The antibody Fv studied here covers a surface of lysozyme from the Pseudomonas syringae group that takes in a strand near the N-terminus, neighboring helical stretches and several loops. It is a mixed surface, with hydrophobic side chains, charged groups and exposed backbone. All structures are computer models, and every effect on binding is a prediction that no experiment has checked.

The target sequence is: MSTIKKGIDLSHFQGDIDFKKVFEAGIEYAFIKTTEGATVQDNKYTTYRTDARAVGIKTGAYHYFRALSSSPEAQRDNIVSTLTAAGFDASTEFFCNRCGARG

The starting Fv is: VH: QVQLVQSGGGVVQPRRSLRLSCAASGFDLLVYDMHWVRQAPGKGLEWVAVILQFSTNAYYADSVKGRFTVSRDNSKNTLYLQMNSLRAEDTSVYYCARDNRGISYSPNPEGYLSTWGQGTLVTVSS VL: QPVLTQPPSASGSPGQRVTISCSGSSSNFADLPVNWYQQLPGTAPKLLIYSNDKRASGVPDRFSGSKSGTSASLAISGLQSEDEAVYYCAAFDEHITPTTVFGGGTKLTVL

Backbone model:
């Protein structure tokens, strides 16, 4: 019998998070904000990624797409540089670049 | 059967304090962003505050910063609004509301208020 | 924070189509999904439209939403007397801090 997989979306606005409590709530996936638009990086991405994985929560990254304020190319460059620096591994981690506002 | 049942309102004098409660059933409060929204008599909706999922971080409208505090008691599955230094302009019906930002099958950074409590009237008068 | 501006009132006769506008004061609003809430007299608000144009569960298809740039619109076709309510546009903005903003509300009268 399949079960519905539970995930949450995180960004630096959550501040300090007790990922043990997240795990105990039955959360299996954490989608963690990496970037927004062409210029913003979320400064909690690496910390949340490390802490979530330490308790057995699978991680993904998400980009908050800004359709009207910057080009897709500039946003892709922001995503790629940020994920590369963090050691993102597409073979074991999820990415979504279509979350959030769409013009 | 997601429900938010509010209590704790009433008539209170200026500069006094009052705590509103919002008891949740059918879901875990810790897992969702939770909001307070108020409506002064005959006026529109005014956002007051949010407390974020899995966090004690809360954010406030300028009109209430420093006076109001949002918290939750996870053991009672209850959201609170502590209102200090109350003013006449705080007179409103206060609503708690659950944000869509919570458990999801895919990333969803969009926030909207999918479930509302019934409202609690707070009247600040001498 | 963007300021959302709505007309204070709107009216129509039964069976007609009415639209209610919502405009934002900042370029940031152009990137934000817009939601609409219906508030019947004496009741809590209810989600009507989310993500610019998606109807909440149980909302009739005569309610529709749209957004272009800094302007959003709620349309109600086949107007009925029970549609008499106040309608609020709203947006969630976390660009600086997580905040929900509401428009001033539009009181719809069915004549």
């Amino acid at each position: 019998m399949s079960t519905i997989k539970k995930g949450i979306d995180l960004s630096h606005f959550q501040g300090d998070i007790d990922f043990k409590k997240v795990f105990e709530a039955g959360i299996e996936y954490a989608f963690i904000k990496t970037t927004e638009g062409a210029t913003v990086q979320d400064n909690k991405y690496t910390t949340y990624r490390t802490d979530a994985r330490a308790v057995g929560i699978k991680t993904g990254a998400y980009h908050y797409f800004r359709a009207l304020s910057s080009s897709p190319e500039a946003q892709r460059d922001n995503i790629v540089s940020t994920l590369t620096a963090a050691g993102f591994d597409a073979s074991t981690e999820f990415f979504c670049n279509r979350c959030g506002a769409r013009g | 059967q997601v429900q938010l049942v509010q209590s704790g309102g009433g008539v209170v004098q200026p500069r006094r304090s009052l705590r509103l409660s919002c008891a949740a059933s059918g879901f875990d409060l810790l897992v969702y962003d939770m909001h307070w929204v108020r409506q002064a008599p005959g006026k529109g909706l005014e956002w007051v505050a949010v407390i974020l999922q899995f966090s004690t971080n809360a954010y406030y409208a300028d009109s209430v910063k420093g006076r109001f505090t949002v918290s939750r008691d996870n053991s009672k599955n209850t959201l609170y609004l502590q209102m200090n230094s109350l003013r006449a302009e705080d007179t409103s019906v206060y609503y708690c509301a659950r944000d869509n930002r919570g458990i999801s099958y895919s990333p969803n950074p969009e926030g909207y208020l999918s479930t509302w409590g019934q409202g609690t009237l707070v009247t600040v008068s001498s | 924070q963007p300021v959302l501006t709505q007309p204070p009132s709107a009216s129509g006769s039964p069976g007609q189509r009415v639209t209610i506008s919502c405009s934002g004061s900042s370029s940031n609003f152009a990137d934000l999904p817009v939601n609409w809430y219906q508030q019947l007299p004496g009741t809590a608000p209810k989600l009507l439209i989310y993500s610019n144009d998606k109807r909440a569960s149980g909302v009739p298809d005569r309610f529709s939403g749209s957004k272009s740039g800094t302007s959003a619109s709620l349309a109600i076709s086949g107007l009925q007397s029970e549609d008499e309510a106040v309608y609020y546009c709203a947006a969630f903005d976390e660009h600086i801090t997580p905040t929900t903003v509401f428009g001033g509300g539009t009181k719809l009268t069915v004549l």

Numbering runs sequentially along each chain and follows no antibody scheme. Binder residues are marked heavy or light. Each mutant is built on the running best, initially the starting Fv, and compared with it.

Does the light H95F mutant show higher predicted affinity than the running best? No, it is comparable. In CDR-L3, light His95 hydrogen-bonds to target Glu36. Phenylalanine cannot make that bond and rests against the glutamate instead, while light Pro33 gains contact with target Gly100. The trade appears even, and histidine stays.

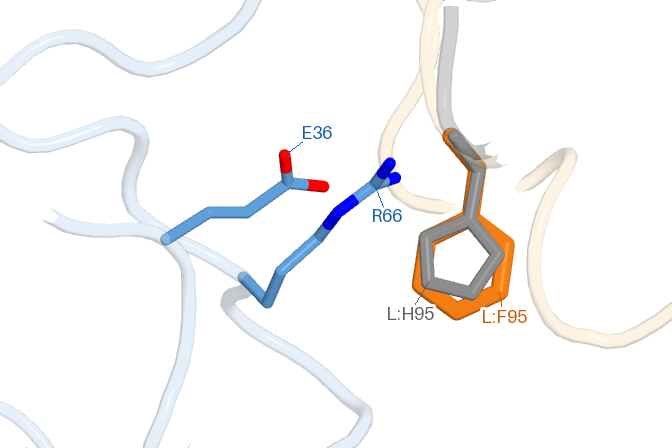
Light H95F is shown near target Glu36 and Arg66, with the old side chain gray, the new one orange and target residues blue. Only one of the repeated predictions is pictured each time, with dashes for its possible hydrogen bonds; the description keeps to bonds found in a majority of the models.

How would heavy L52Y change the modeled interaction with the target? It likely wouldn't change its strength. Leucine and tyrosine both lie against target Phe13 and Gln14, suggesting that this CDR-H2 site has room for a ring but no need of one. Elsewhere, some contacts form and others break. Leucine is retained.

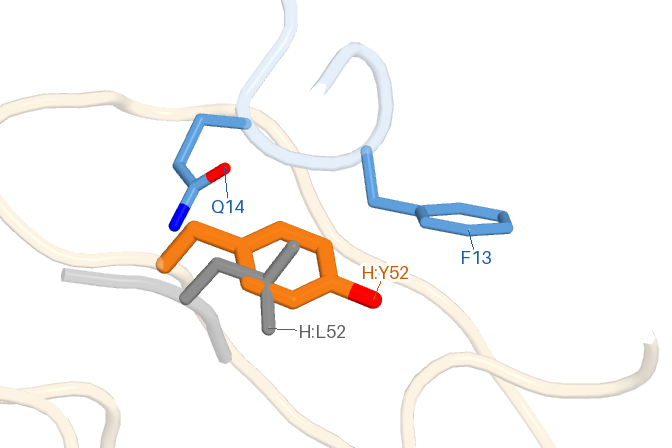
Heavy L52Y is shown with target Phe13 and Gln14.

Is light D31G predicted to harm or help the complex? Neither; it is roughly neutral. In CDR-L1, light Asp31 touches target Arg66 and hydrogen-bonds to the backbone of target Leu68. Glycine gives up both but forms a backbone-to-backbone bond with target Arg102, which may compensate. The edit is not kept.

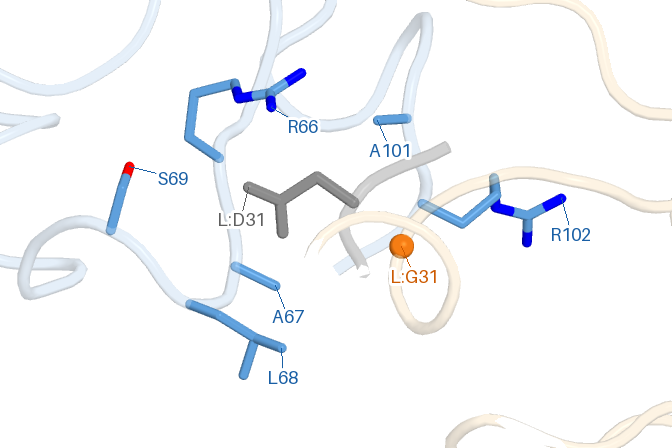
Light D31G is shown with target Arg66, Leu68 and Arg102.

Does the light D31R mutant lose predicted affinity? No, it is preserved. Arginine replaces the aspartate's contacts with a hydrogen bond to the backbone of target Phe65 and packing against target Ala67, while nearby light Asn28 and Ala30 each lose a contact. In this pose the loop seems able to accommodate even a charge reversal. Aspartate stays.

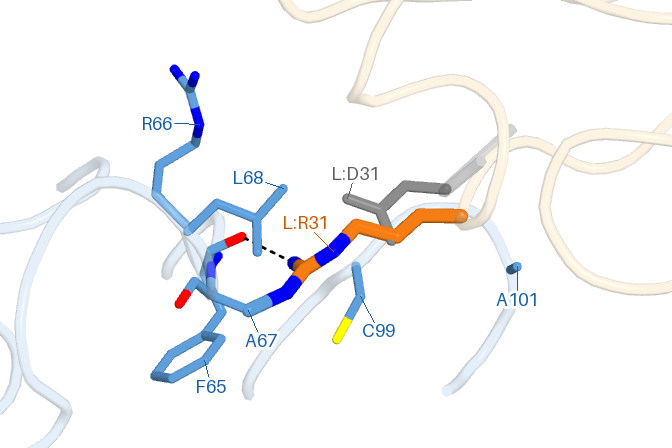
Light D31R is shown with target Phe65, Arg66 and Ala67, the old binder overlaid on the new pose.

Is the heavy G111D mutant likely to gain or lose affinity? It is predicted to gain. Neither residue at this CDR-H3 position holds a steady target contact, so direct contacts do not explain the result. The pose shifts: heavy Asp33 forms a salt bridge with target Arg102, heavy Gln53 hydrogen-bonds to the same arginine, and heavy Leu30 meets target Lys21, while heavy Ile103 and Pro107 lose some packing. Replacing a flexible glycine may favor a different loop shape. This mutant becomes the running best.

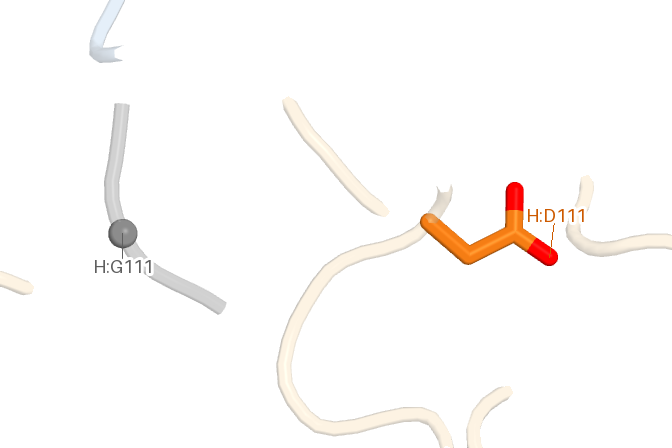
Heavy G111D is shown with the old binder overlaid on the new pose and no target residue near enough to draw.

Does heavy S55H enhance predicted affinity over the running best? No, it diminishes it. In CDR-H2, heavy Ser55 nestles against target Gln14 and hydrogen-bonds to its backbone. Histidine makes no lasting contact, perhaps because its ring cannot fit where the small hydroxyl does. Serine stays.

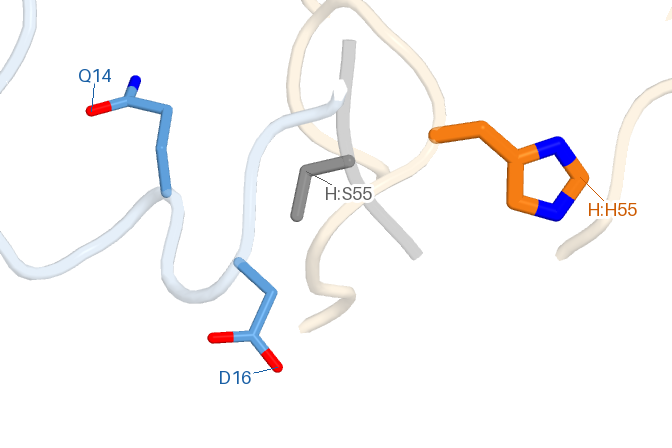
Heavy S55H is shown with target Gln14 and Asp16.

How would heavy Q53N change the interaction? It is predicted to strengthen it. Heavy Gln53 hydrogen-bonds to target Arg102, whereas asparagine, the same amide on a shorter arm, bonds to target Gln14. That may reinforce CDR-H2 where its neighboring residues already grip, outweighing a lost contact between heavy Arg101 and target Arg102. The edit is carried forward.

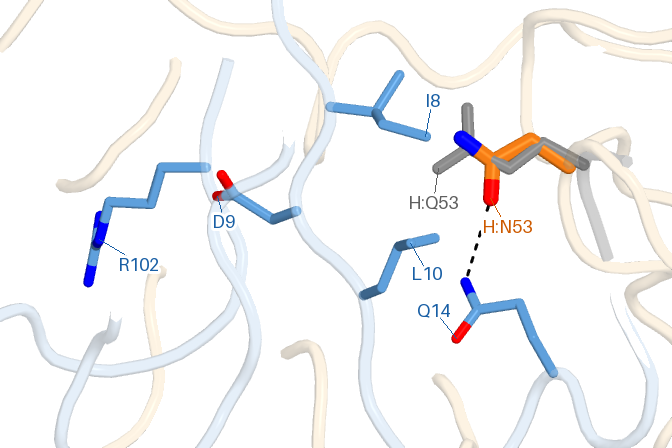
Heavy Q53N is shown with target Gln14 and Arg102.

Is heavy N53R harmful or helpful to the modeled complex? Neither; it is about neutral. The bond to target Gln14 gives way to one with the backbone of target Asp9, and heavy Asn57 picks up a bond to the target Gln14 backbone. Since long arginine does as well as short asparagine, bonding to this stretch may matter more than length. Asparagine remains.

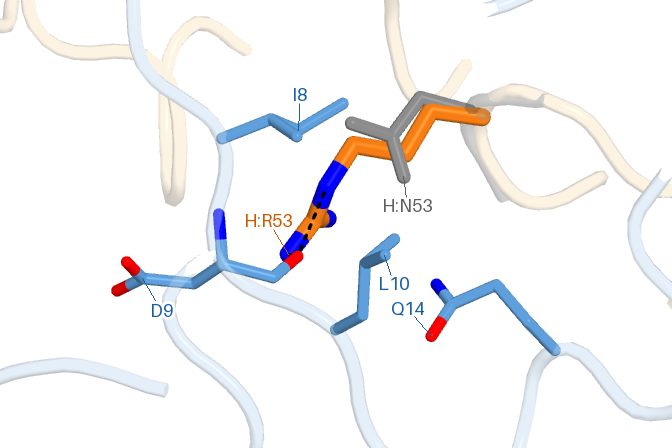
Heavy N53R is shown with target Asp9 and Gln14.

Does the heavy S55N mutant lose affinity for the target? Yes, the predicted loss is large. Asparagine keeps serine's packing and backbone hydrogen bond at target Gln14, though heavy Asn57 no longer leans on that residue. So small a change hardly explains the drop. With histidine also faring worse, the site may have little room, and serine is kept.

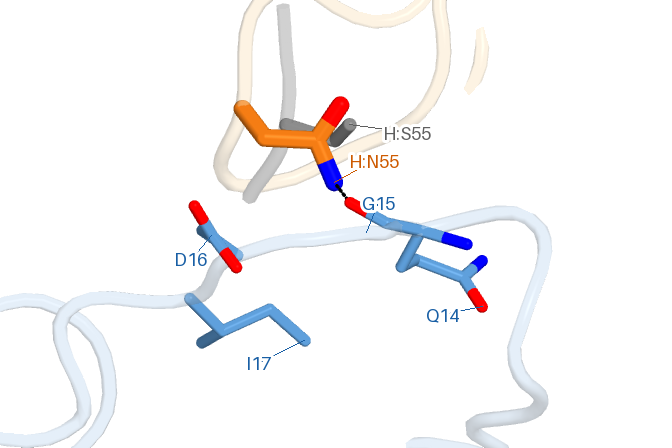
Heavy S55N is shown with target Gln14 through Ile17.

Is the heavy S104Y mutant expected to gain or lose affinity? Likely neither; it probably holds. In CDR-H3, heavy Ser104 touches target Gly7 and pairs with it backbone to backbone. Tyrosine preserves this and reaches target Ile8 and Phe31, while heavy Ser106 adds a backbone bond to target Lys5. The cost of fitting a bulky ring may offset these additions. The edit is set aside.

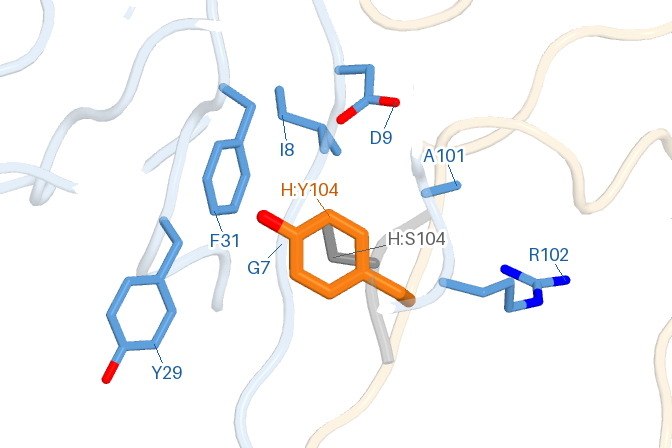
Heavy S104Y is shown with target Gly7, Ile8 and Phe31.

Does the heavy S104V mutant show enhanced predicted affinity over the running best? Yes, it does. Valine retains serine's hold on target Gly7 and adds packing against target Ile8, Asp9, Phe31 and Cys99. Next door, heavy Tyr105 gains contacts with target Gly7 and Tyr29 and a hydrogen bond to target Glu28. Compact, β-branched valine favors an extended backbone, so it may suit this strand pairing and its hydrophobic surroundings better than serine or tyrosine. The edit joins the running best.

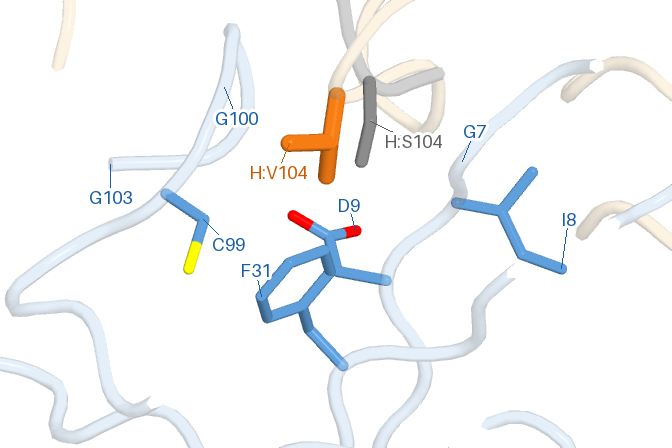
Heavy S104V is shown with target Gly7, Ile8, Asp9, Phe31 and Cys99.

How would heavy D28E change predicted binding? It likely wouldn't. Aspartate and glutamate at this CDR-H1 position both only graze target Ala25, so the extra methylene keeps the charge and finds no new partner. Aspartate stays.

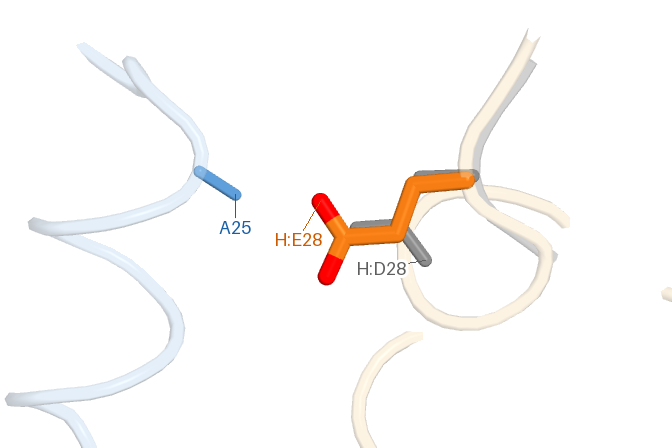
Heavy D28E is shown with target Ala25.

Is heavy L52Q predicted to be harmful or helpful? Very harmful. Glutamine still lies against target Phe13 and Gln14, but CDR-H3 loses contacts with target Lys5, Lys6 and Glu28. Leucine and, earlier, tyrosine both serve here, which suggests that the target's phenyl ring needs a nonpolar face that an amide supplies poorly. Leucine is kept.

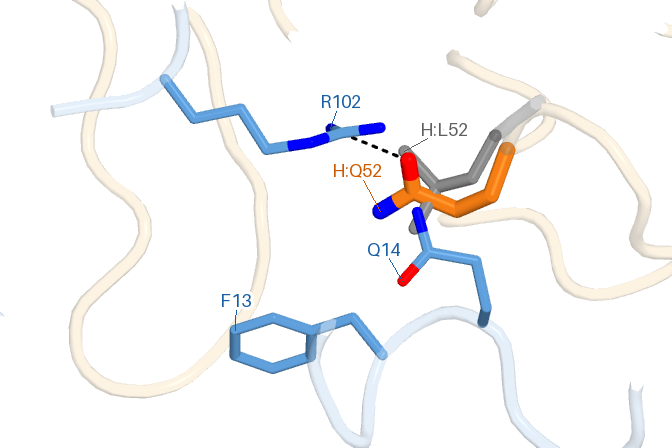
Heavy L52Q is shown with target Phe13, Gln14 and Arg102.

Does light D31G, made on the present running best, lose predicted affinity? Yes, a great deal. Light Asp31 now forms a salt bridge with target Arg66, bonds to the backbone of target Ala67, and uses its own backbone to bond to target Tyr64 and Arg98. Glycine merely brushes target Ala67, and new CDR-L3 contacts come with losses in CDR-H3. The same edit is neutral in the starting Fv, probably because the aspartate does less there, so tolerance in one pose need not carry into another. Aspartate stays.

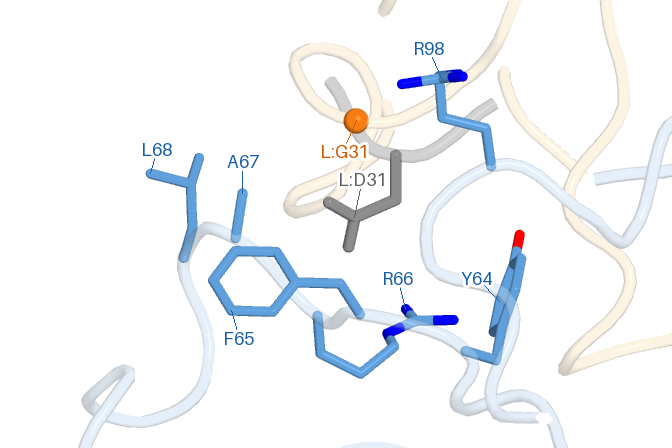
Light D31G is shown with target Tyr64, Arg66, Ala67 and Arg98.

Is the heavy F54I mutant likely to gain or lose affinity? It is predicted to lose heavily. Heavy Phe54 sits among target Ile8, Val22, Ala25 and Ile27. Isoleucine keeps the first two but trades the others for target Leu10 and Ile17, and heavy Tyr105 loses several contacts. Hydrophobicity alone seems insufficient; the patch may need the ring's breadth. Phenylalanine remains.

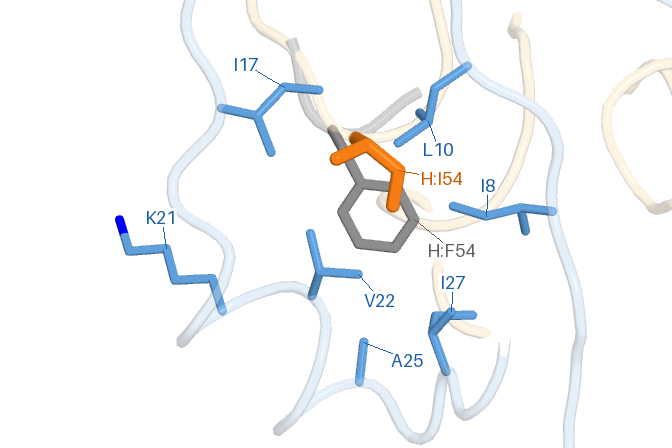
Heavy F54I is shown with target Ile8, Leu10, Ile17, Val22, Ala25 and Ile27.

Does heavy I103P improve on the predicted affinity of the running best? No, it lowers it. Heavy Ile103 only skims the target, and proline does settle against target Lys6. However, heavy Gly102 loses its backbone bond to target Asp9, and heavy Val104 and Tyr105 each lose a contact. Proline's constrained backbone probably distorts the segment that runs along the target strand. The edit is dropped.

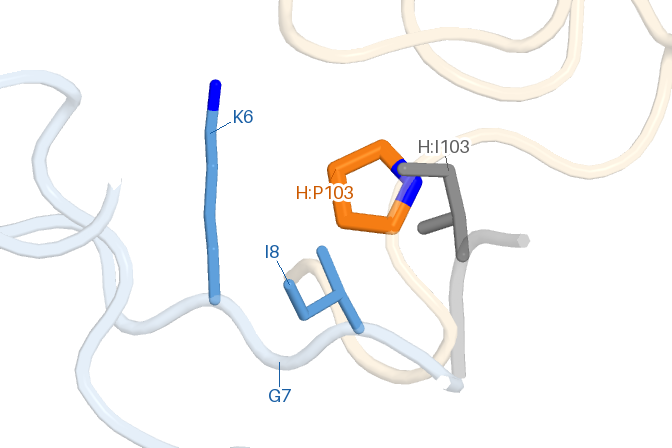
Heavy I103P is shown with target Lys6, Gly7 and Ile8.

How would heavy N100E change the modeled interaction? It would weaken it sharply. Heavy Asn100 has only a glancing contact with target Ala101, and glutamate has no steady one. The pose shifts, parting heavy Gly102 and Val104 from target Asp9, and heavy Leu30 from target Lys21. The asparagine may support the shape of CDR-H3 in a way that a longer, charged residue cannot. It is retained.

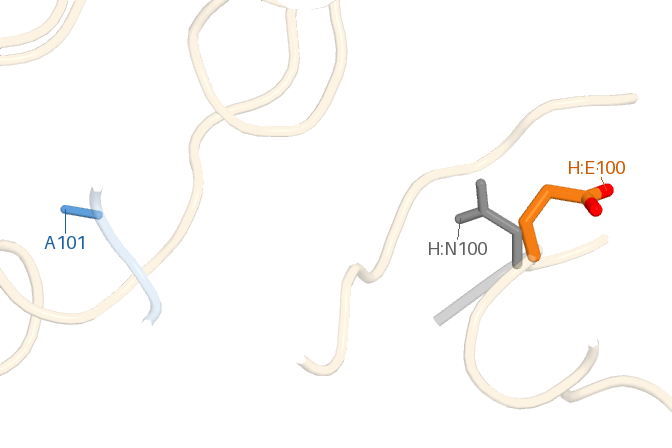
Heavy N100E is shown with target Ala101.

Is light S27M expected to harm or help the complex? Neither; it is roughly neutral. Light Ser27 scarcely reaches target Leu68, whereas methionine packs against it. Contact at the rim may bury too little surface to pay for ordering a flexible side chain. Serine stays.

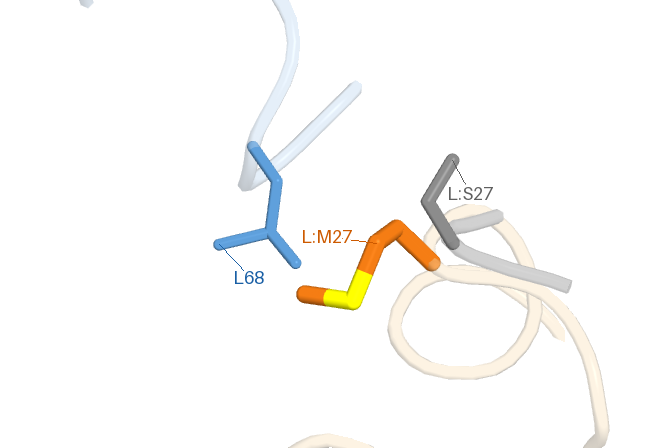
Light S27M is shown with target Leu68.

The overall best design carries heavy Q53N/S104V/G111D. It is predicted to bind far better than the starting Fv, and its interface is modeled with confidence.

Its sequence is: VH: QVQLVQSGGGVVQPRRSLRLSCAASGFDLLVYDMHWVRQAPGKGLEWVAVILNFSTNAYYADSVKGRFTVSRDNSKNTLYLQMNSLRAEDTSVYYCARDNRGIVYSPNPEDYLSTWGQGTLVTVSS VL: QPVLTQPPSASGSPGQRVTISCSGSSSNFADLPVNWYQQLPGTAPKLLIYSNDKRASGVPDRFSGSKSGTSASLAISGLQSEDEAVYYCAAFDEHITPTTVFGGGTKLTVL

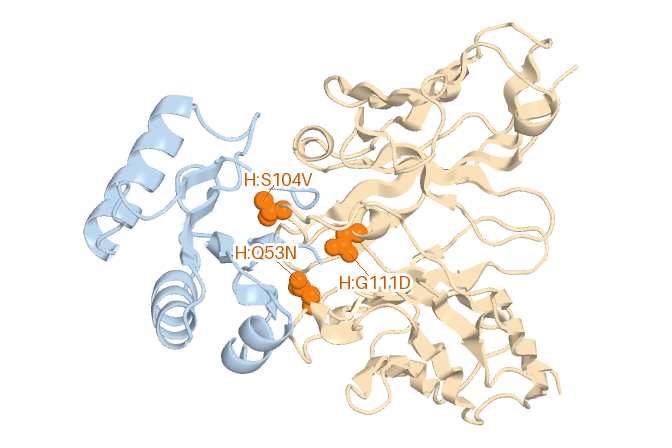
The whole final complex is shown with the target pale blue, the binder pale orange and the side chains that differ from the start as orange spheres.

The predictions favor a binder that holds this target in three places. Along the target strand from Lys6 to Asp9, they favor backbone pairing by CDR-H3, with a compact hydrophobic valine at heavy 104 beside heavy Tyr105. Aspartate is preferred to glycine at heavy 111, and in the final model it forms a salt bridge with target Lys6.

Around the target helices, they favor a nonpolar face at heavy 52 against target Phe13, a hydrogen-bonding asparagine or arginine at heavy 53, an aromatic ring at heavy 54 in the hydrophobic patch, and a small serine at heavy 55 against the backbone of target Gln14. At the loop bearing target Arg66, they favor aspartate at light 31 in the final pose.

The models give no reward for longer side chains at the rim positions heavy 28 and light 27. They argue against a polar amide at heavy 52, losing the ring at heavy 54, enlarging heavy 55, stripping light 31 once its salt bridge has formed, and disturbing CDR-H3 with glutamate at heavy 100 or proline at heavy 103.